A helical minibinder and its variants against an RND efflux adaptor subunit

The starting design is an 88-residue helical minibinder that rests, mainly through its third and fourth helices, on a loop-rich surface of the periplasmic adaptor subunit of an RND efflux transporter from Gammaproteobacteria. Every statement about binding derives from a computed assessment of a modelled structure, and nothing is measured.

Target sequence: MKNSNTFKAQKLRPVAMAMTMAFSVLLTGCKSEAEVEVSKPVVRPVFVEVVSNVQVADLSFSGTISSASRADLSFRTSGRVVDMLVKEGDQVEEGQLIAKLDSADAEIALTSARVELNNARSEYHRAKTLFEQRQSISKSQFEELTLRFNLAQNQHAEALRRLDDTNLRAPFSGVVSRTLIDNHVLVQSNEVVASLHDLSQLDVTIHVPESVMTRNTEATQIFAQSPIAPYEKLSLTLKKYETEPDPVTGTYAVTFAVDSTEGSRLLPGMNVQVYSSGQKGETTEIQVPLSAVVPDNMGNQYVWVVDGQNTLSKRTVFTGSLNGERVQVSNLQLGEKVVVSGTQKLQEGIAVRPQVAEAY

Starting binder sequence: SAERRRELIRIFLELVREALGPEVYARRAREMAADGDVRGRFEYFQANIPRMVDRQVLIWFIYFAQRFGVPPEARRRILRRMFRELAQ

A model of the two together, with the target as the first chain:
Amino acid sequence: MKNSNTFKAQKLRPVAMAMTMAFSVLLTGCKSEAEVEVSKPVVRPVFVEVVSNVQVADLSFSGTISSASRADLSFRTSGRVVDMLVKEGDQVEEGQLIAKLDSADAEIALTSARVELNNARSEYHRAKTLFEQRQSISKSQFEELTLRFNLAQNQHAEALRRLDDTNLRAPFSGVVSRTLIDNHVLVQSNEVVASLHDLSQLDVTIHVPESVMTRNTEATQIFAQSPIAPYEKLSLTLKKYETEPDPVTGTYAVTFAVDSTEGSRLLPGMNVQVYSSGQKGETTEIQVPLSAVVPDNMGNQYVWVVDGQNTLSKRTVFTGSLNGERVQVSNLQLGEKVVVSGTQKLQEGIAVRPQVAEAY
Amino acid sequence: SAERRRELIRIFLELVREALGPEVYARRAREMAADGDVRGRFEYFQANIPRMVDRQVLIWFIYFAQRFGVPPEARRRILRRMFRELAQ
Repeated sequence: MKNSNTFKAQKLRPVAMAMTMAFSVLLTGCKSEAEVEVSKPVVRPVFVEVVSNVQVADLSFSGTISSASRADLSFRTSGRVVDMLVKEGDQVEEGQLIAKLDSADAEIALTSARVELNNARSEYHRAKTLFEQRQSISKSQFEELTLRFNLAQNQHAEALRRLDDTNLRAPFSGVVSRTLIDNHVLVQSNEVVASLHDLSQLDVTIHVPESVMTRNTEATQIFAQSPIAPYEKLSLTLKKYETEPDPVTGTYAVTFAVDSTEGSRLLPGMNVQVYSSGQKGETTEIQVPLSAVVPDNMGNQYVWVVDGQNTLSKRTVFTGSLNGERVQVSNLQLGEKVVVSGTQKLQEGIAVRPQVAEAY
Repeated sequence: SAERRRELIRIFLELVREALGPEVYARRAREMAADGDVRGRFEYFQANIPRMVDRQVLIWFIYFAQRFGVPPEARRRILRRMFRELAQ
């Protein structure tokens, strides 16, 4: 195999030699130009990733929000509703008036009982004075007036209770979910007039298959997340579960209490996604791209860490589970910058210009 | 199997050659062979691949794909292919 020397060495004509000499002169000129520029220190750009926690939910289920406390509100007596003071969606305080019946008959009865009580009280006190002073009253007469006074007290208390029964009050603070009766409607005793939910105590119910129920359920944290407020993450605590499955679906109902509803806009009947962090105890899972991990010829694996002075150091790491193109690593701390691209010919202690890598 | 694991190296190198083209591949291979550190790493990998777990094998393949200068998109394709081959 002859080199291209056949073209160069075999070009022995005077034109070929002159072209060779002229070519040499041009190369000499190029060298002179190259010496003019002083080589500047080059700080190598590298792409880095800031180490952060990765949470991986093991299981996810759709759940439904319900209130932990619900009350169907009714009057103890029949009567005509004269004031329905709330409507669906209204927030009420404990003891707030919800509705009123016509109280005219109860007010008349209370007035009559009060007048009788006042009479019986006056007669009793007069008789007590005479009896204690051993004056013109018998023990039998005094005992009769004492009994009448006690009976009048009881009748007055009953009339007062009957007047109070014409008022329907909220047993707790909450939100009116339904109103079933309009003004001027005749209601019967115990007929439901309104329903009230306690929004400070919410539950979430999910339905899980038997296979999930038989797994280790020592999840350390369980959360709910609403699709309409995806950055609102609610912590859940197991409250109860059914021990018999639904005979049609074969699933078990599991109920969680919502740990805090403060600032939440969740209402009964809304859907949420329920998921768990499936690891017991506090565990920070740190993952890096596989491209960040460098193997050596001694069986070690390391990454390049960029410090606060933009200086490289090797960090020996243990690799763990794969997650796609990422791998779990140990011996890194949150917030450290790890080189993910540009790892060729890096050296311990050199200065770099870190650039945050875009997601792959 | 030790023979299967060494066969993976051949498969990998063919995928790199396909991604770079024969001229670029040959030039890069000569550069890597002349680099004593890279050559030593390849010799270690070749001798020890039968005893490595799958994630170690993948880390080595990514390292060498980067040293060959395989573009990021092609590196991801090669990684996916090698992951499938390891699963067999």

From binder helix 3, R41 hydrogen-bonds to target Y302 and the backbone of P295, while Y44 lies along the target loop from N297 to G299. From helix 4, I59, W60 and Y63 gather around target P295, and I62 meets target L290 and S291. On the same helix, R55 reaches the target strand carrying T319, and Q66 hydrogen-bonds through its backbone to target Q344. R76 of helix 5 rests against target E325. Each trial is compared with the reference, the best design up to that point.

Trial 1 introduces R55V in helix 4, and the modelled interface improves. The arginine hydrogen-bonds to target T319 and to the backbone of T319 and G320, and also touches L322. Valine keeps only the L322 contact, but the binder shifts and its F83 joins valine against that leucine. A compact nonpolar patch may be worth more here than hydrogen bonds from a long, flexible side chain. R55V is carried forward.

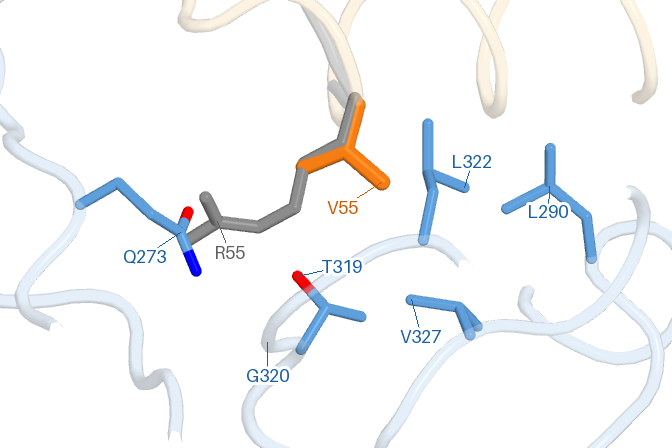
R55V near target T319, G320 and L322, with the old binder laid onto the new pose, the old side chain in gray, the new in orange and target residues in blue. In every panel, a dashed line is a polar contact in that particular model; some don't hold up in repeat predictions, and the text doesn't count them.

In trial 2, Y44I in helix 3 is predicted to impair binding. Tyrosine spans target N297, M298 and G299, whereas the shorter, branched isoleucine reaches only N297. As the binder moves, its D37 and R41 pick up contacts with N297 and its W60 leaves target D296. The new contacts apparently cannot replace a broad ring lying along the loop, and Y44 stays.

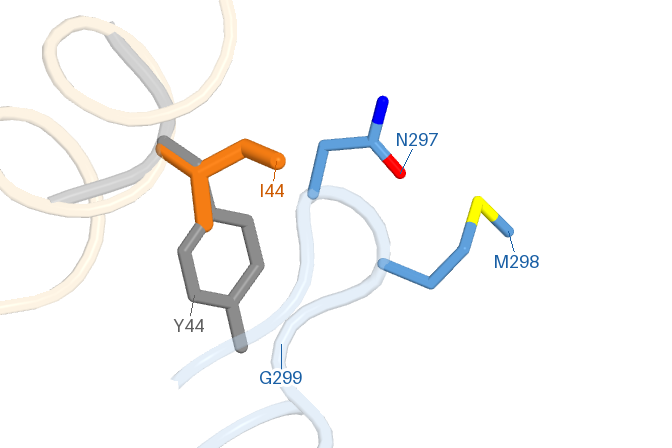
Y44I beside target N297, M298 and G299, with the old binder superposed on the new pose.

Trial 3 tests R80N in helix 5 and leaves predicted affinity about the same. The arginine forms a salt bridge with target E325, while asparagine makes no lasting contact. In the adjusted pose binder R76 forms a salt bridge with E325 instead, which probably offsets the loss. The reference is unchanged.

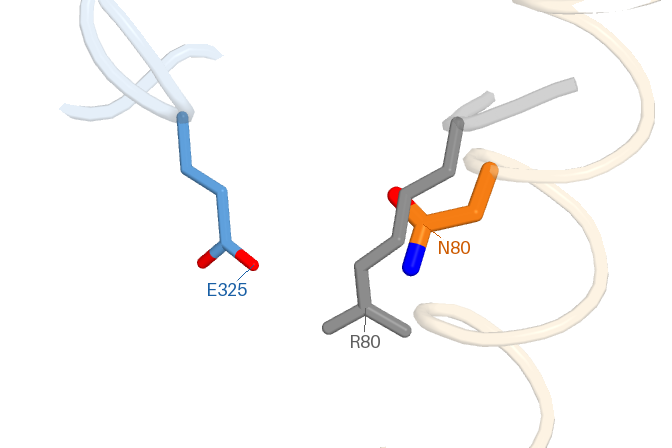
R80N and target E325.

With M52Y, in a binder loop, trial 4 gives a predicted loss. Methionine only grazes target P227. Tyrosine settles against target V248 and T249, and the binder repositions so that its N48 and R51 also meet V248, with R51 forming a salt bridge to target D246. These added contacts do not explain the loss, although they show that a wider footprint need not be a better one. The mutation is dropped.

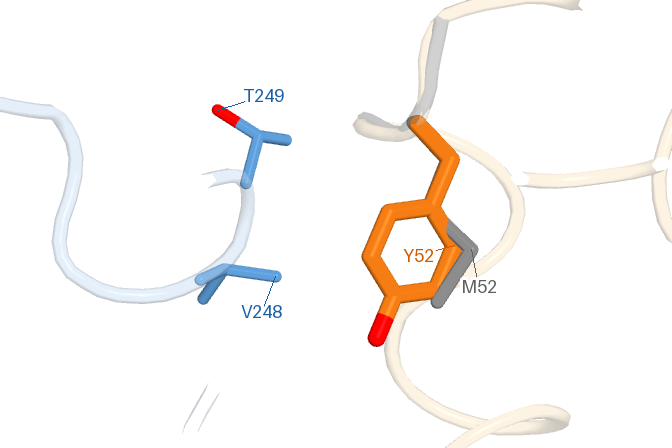
M52Y with target V248 and T249, the old binder overlaid on the new pose.

Trial 5 makes W60F in helix 4, and predicted affinity increases. Tryptophan touches target P295 and D296; phenylalanine touches only P295, and binder R41 gains contact with target N297. Aromatic faces often pair well with proline rings, and the smaller ring may keep this pairing while fitting more easily beside the loop. The reference becomes R55V/W60F.

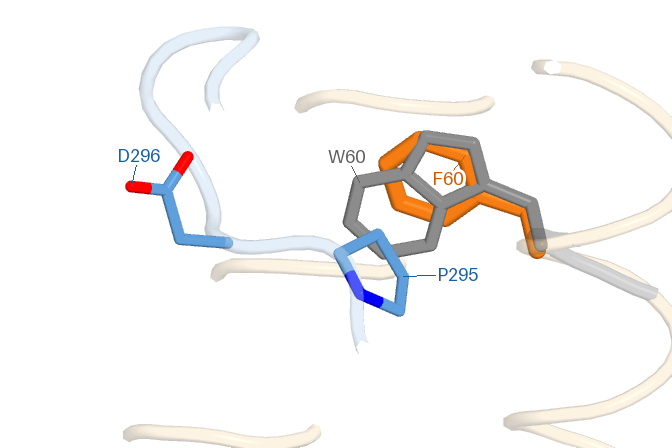
W60F next to target P295 and D296, with the old binder laid onto the new pose.

In trial 6, E7R in helix 1 makes no appreciable difference to the modelled interface. Neither glutamate nor arginine holds a persistent contact with the target, so the charge reversal presumably has little to act on. E7 is retained.

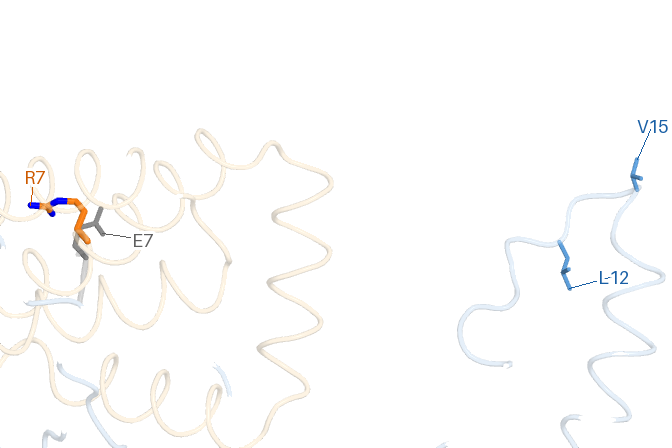
E7R, shown with target L12 and V15.

Trial 7 places R41E in helix 3, and the modelled interface deteriorates. Glutamate still lies against target D296 and N297, but the hydrogen bonds to Y302 and the P295 backbone disappear. The mutation also removes a positive charge from the vicinity of target K314, which might be expected to help. Plausibly, the lost bonds and a carboxylate beside the acidic D296 together outweigh that relief. The reference keeps R41.

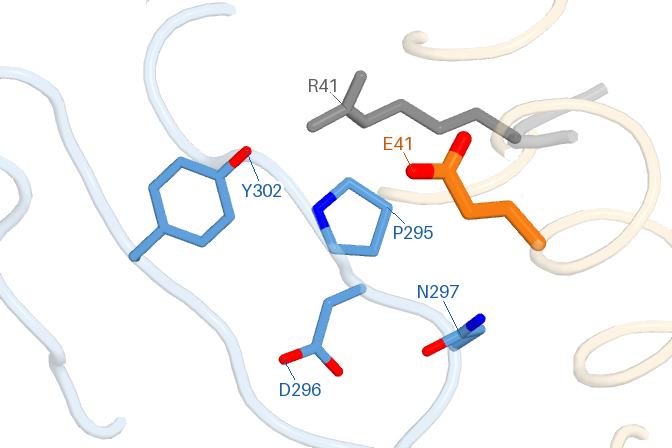
R41E among target P295, D296, N297 and Y302.

For trial 8, I62S in helix 4 brings a predicted gain. Isoleucine contacts target L290 and S291, and serine only L290. The binder resettles, with its I59 exchanging target L290 for T319, and its Q66 resting on target S291 and hydrogen-bonding to that residue's backbone. The benefit may therefore come from the room that a small side chain leaves its neighbours. The reference is now R55V/W60F/I62S.

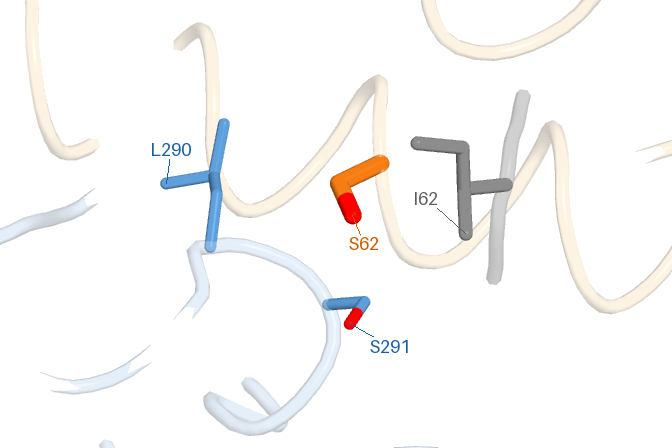
I62S beside target L290 and S291.

Trial 9, R67Q in helix 4, is predicted to leave binding much as it is. Arginine merely brushes target Q344 and K345, and glutamine brushes Q344 alone. Although the pose changes, the position seems too peripheral for its charge to matter, and the mutation is not kept.

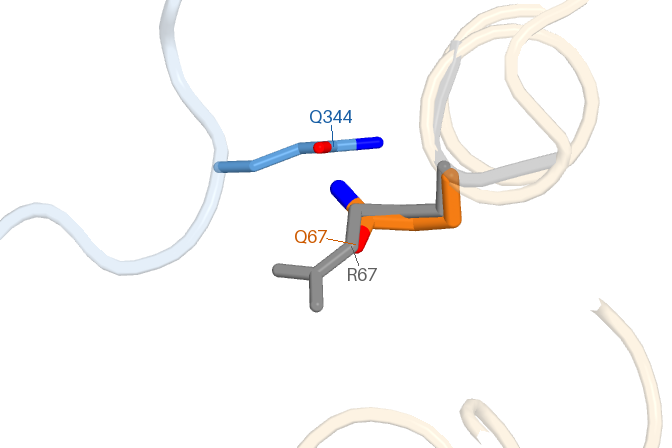
R67Q near target Q344, with the old binder superposed on the new pose.

Trial 10 introduces F60L in helix 4, and predicted affinity decreases sharply. Both side chains sit against target P295, so the contacts alone do not account for the drop. Taken with trial 5, the result suggests a requirement of shape: a flat ring suits the proline better than a branched aliphatic group does, and phenylalanine fits better than the bulkier tryptophan. F60 remains.

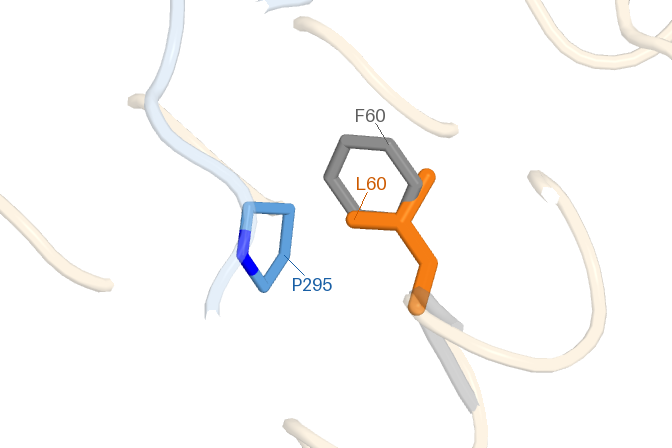
F60L against target P295, the old binder overlaid on the new pose.

In trial 11, F83L in helix 5 yields neither a clear predicted gain nor a loss. Phenylalanine rests on target L322, which leucine scarcely reaches in the altered pose. Close contact from this position thus appears dispensable, which cautions against crediting F83 with the improvement in trial 1. The reference stands.

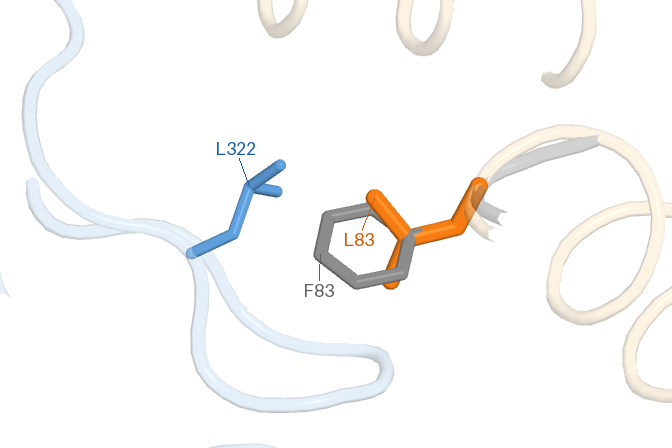
F83L and target L322, with the old binder laid onto the new pose.

Trial 12 tests G40E in helix 3, and predicted affinity holds roughly level. Glycine hardly meets target N297, whereas glutamate, with some movement of the binder, lies against it and forms a hydrogen bond. The cost of ordering and partly desolvating a charged side chain may cancel the value of that bond. G40E is not adopted.

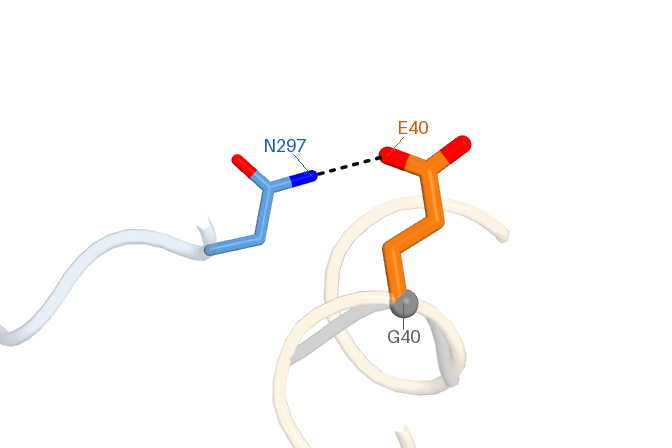
G40E beside target N297, with the old binder superposed on the new pose.

With R41L in helix 3, trial 13 leaves the modelled interface about as good as before. Leucine gives up the hydrogen bonds to target Y302 and the P295 backbone but lies against P295, D296 and N297. The binder shifts, its I59 reaching target Q301 and its Y44 losing M298 and G299. Since nonpolar contact can apparently stand in for these hydrogen bonds, the loss with R41E probably owes much to the negative charge. R41 stays in the reference.

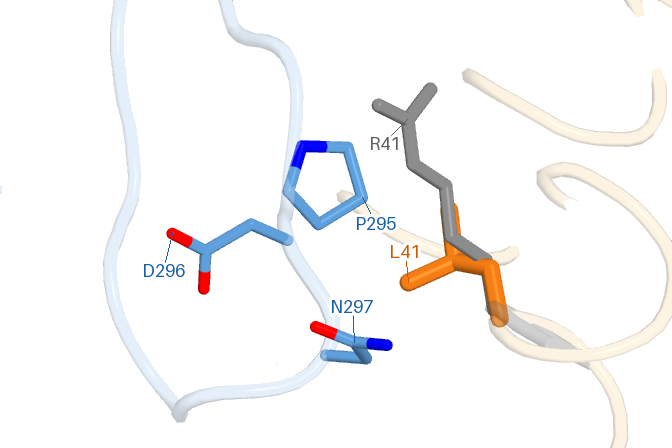
R41L with target P295, D296 and N297, the old binder overlaid on the new pose.

The best design of the series is R55V/W60F/I62S. Its modelled interface is far better than that of the starting design and is predicted with confidence.

Final binder sequence: SAERRRELIRIFLELVREALGPEVYARRAREMAADGDVRGRFEYFQANIPRMVDVQVLIFFSYFAQRFGVPPEARRRILRRMFRELAQ

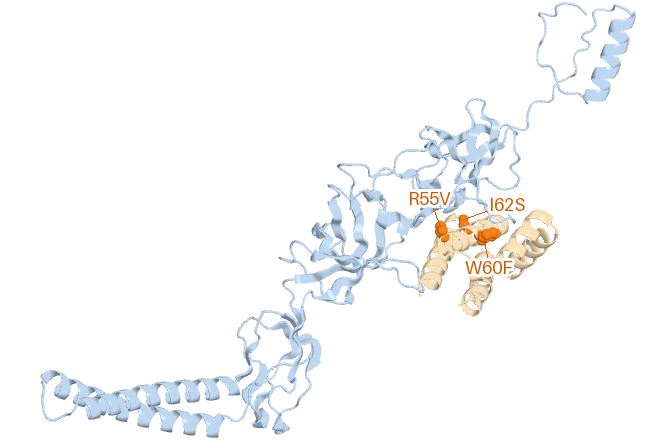
The whole final complex, with the target in pale blue, the binder in pale orange and the side chains of R55V/W60F/I62S as orange spheres.

The predictions favor a binder that surrounds target P295 with nonpolar side chains, here I59, F60 and Y63, and covers the adjoining N297 to G299 loop with a broad ring such as Y44. Of the binder positions tested, 60 is the most sensitive, with phenylalanine preferred to tryptophan and strongly preferred to leucine. Smaller residues are favored at 55, where valine meets target L322, and at 62, where serine appears to let Q66 reach target S291. Binder position 41 accepts either a hydrogen-bonding arginine or a nonpolar leucine, and an arginine at 76 or 80 can pair with target E325, while the mutations tried at 7, 40, 67 and 83 matter little. The changes to avoid, on these predictions, are a branched aliphatic residue in place of the ring at 44 or 60, a negative charge at 41 beside target D296, and a tyrosine at loop position 52.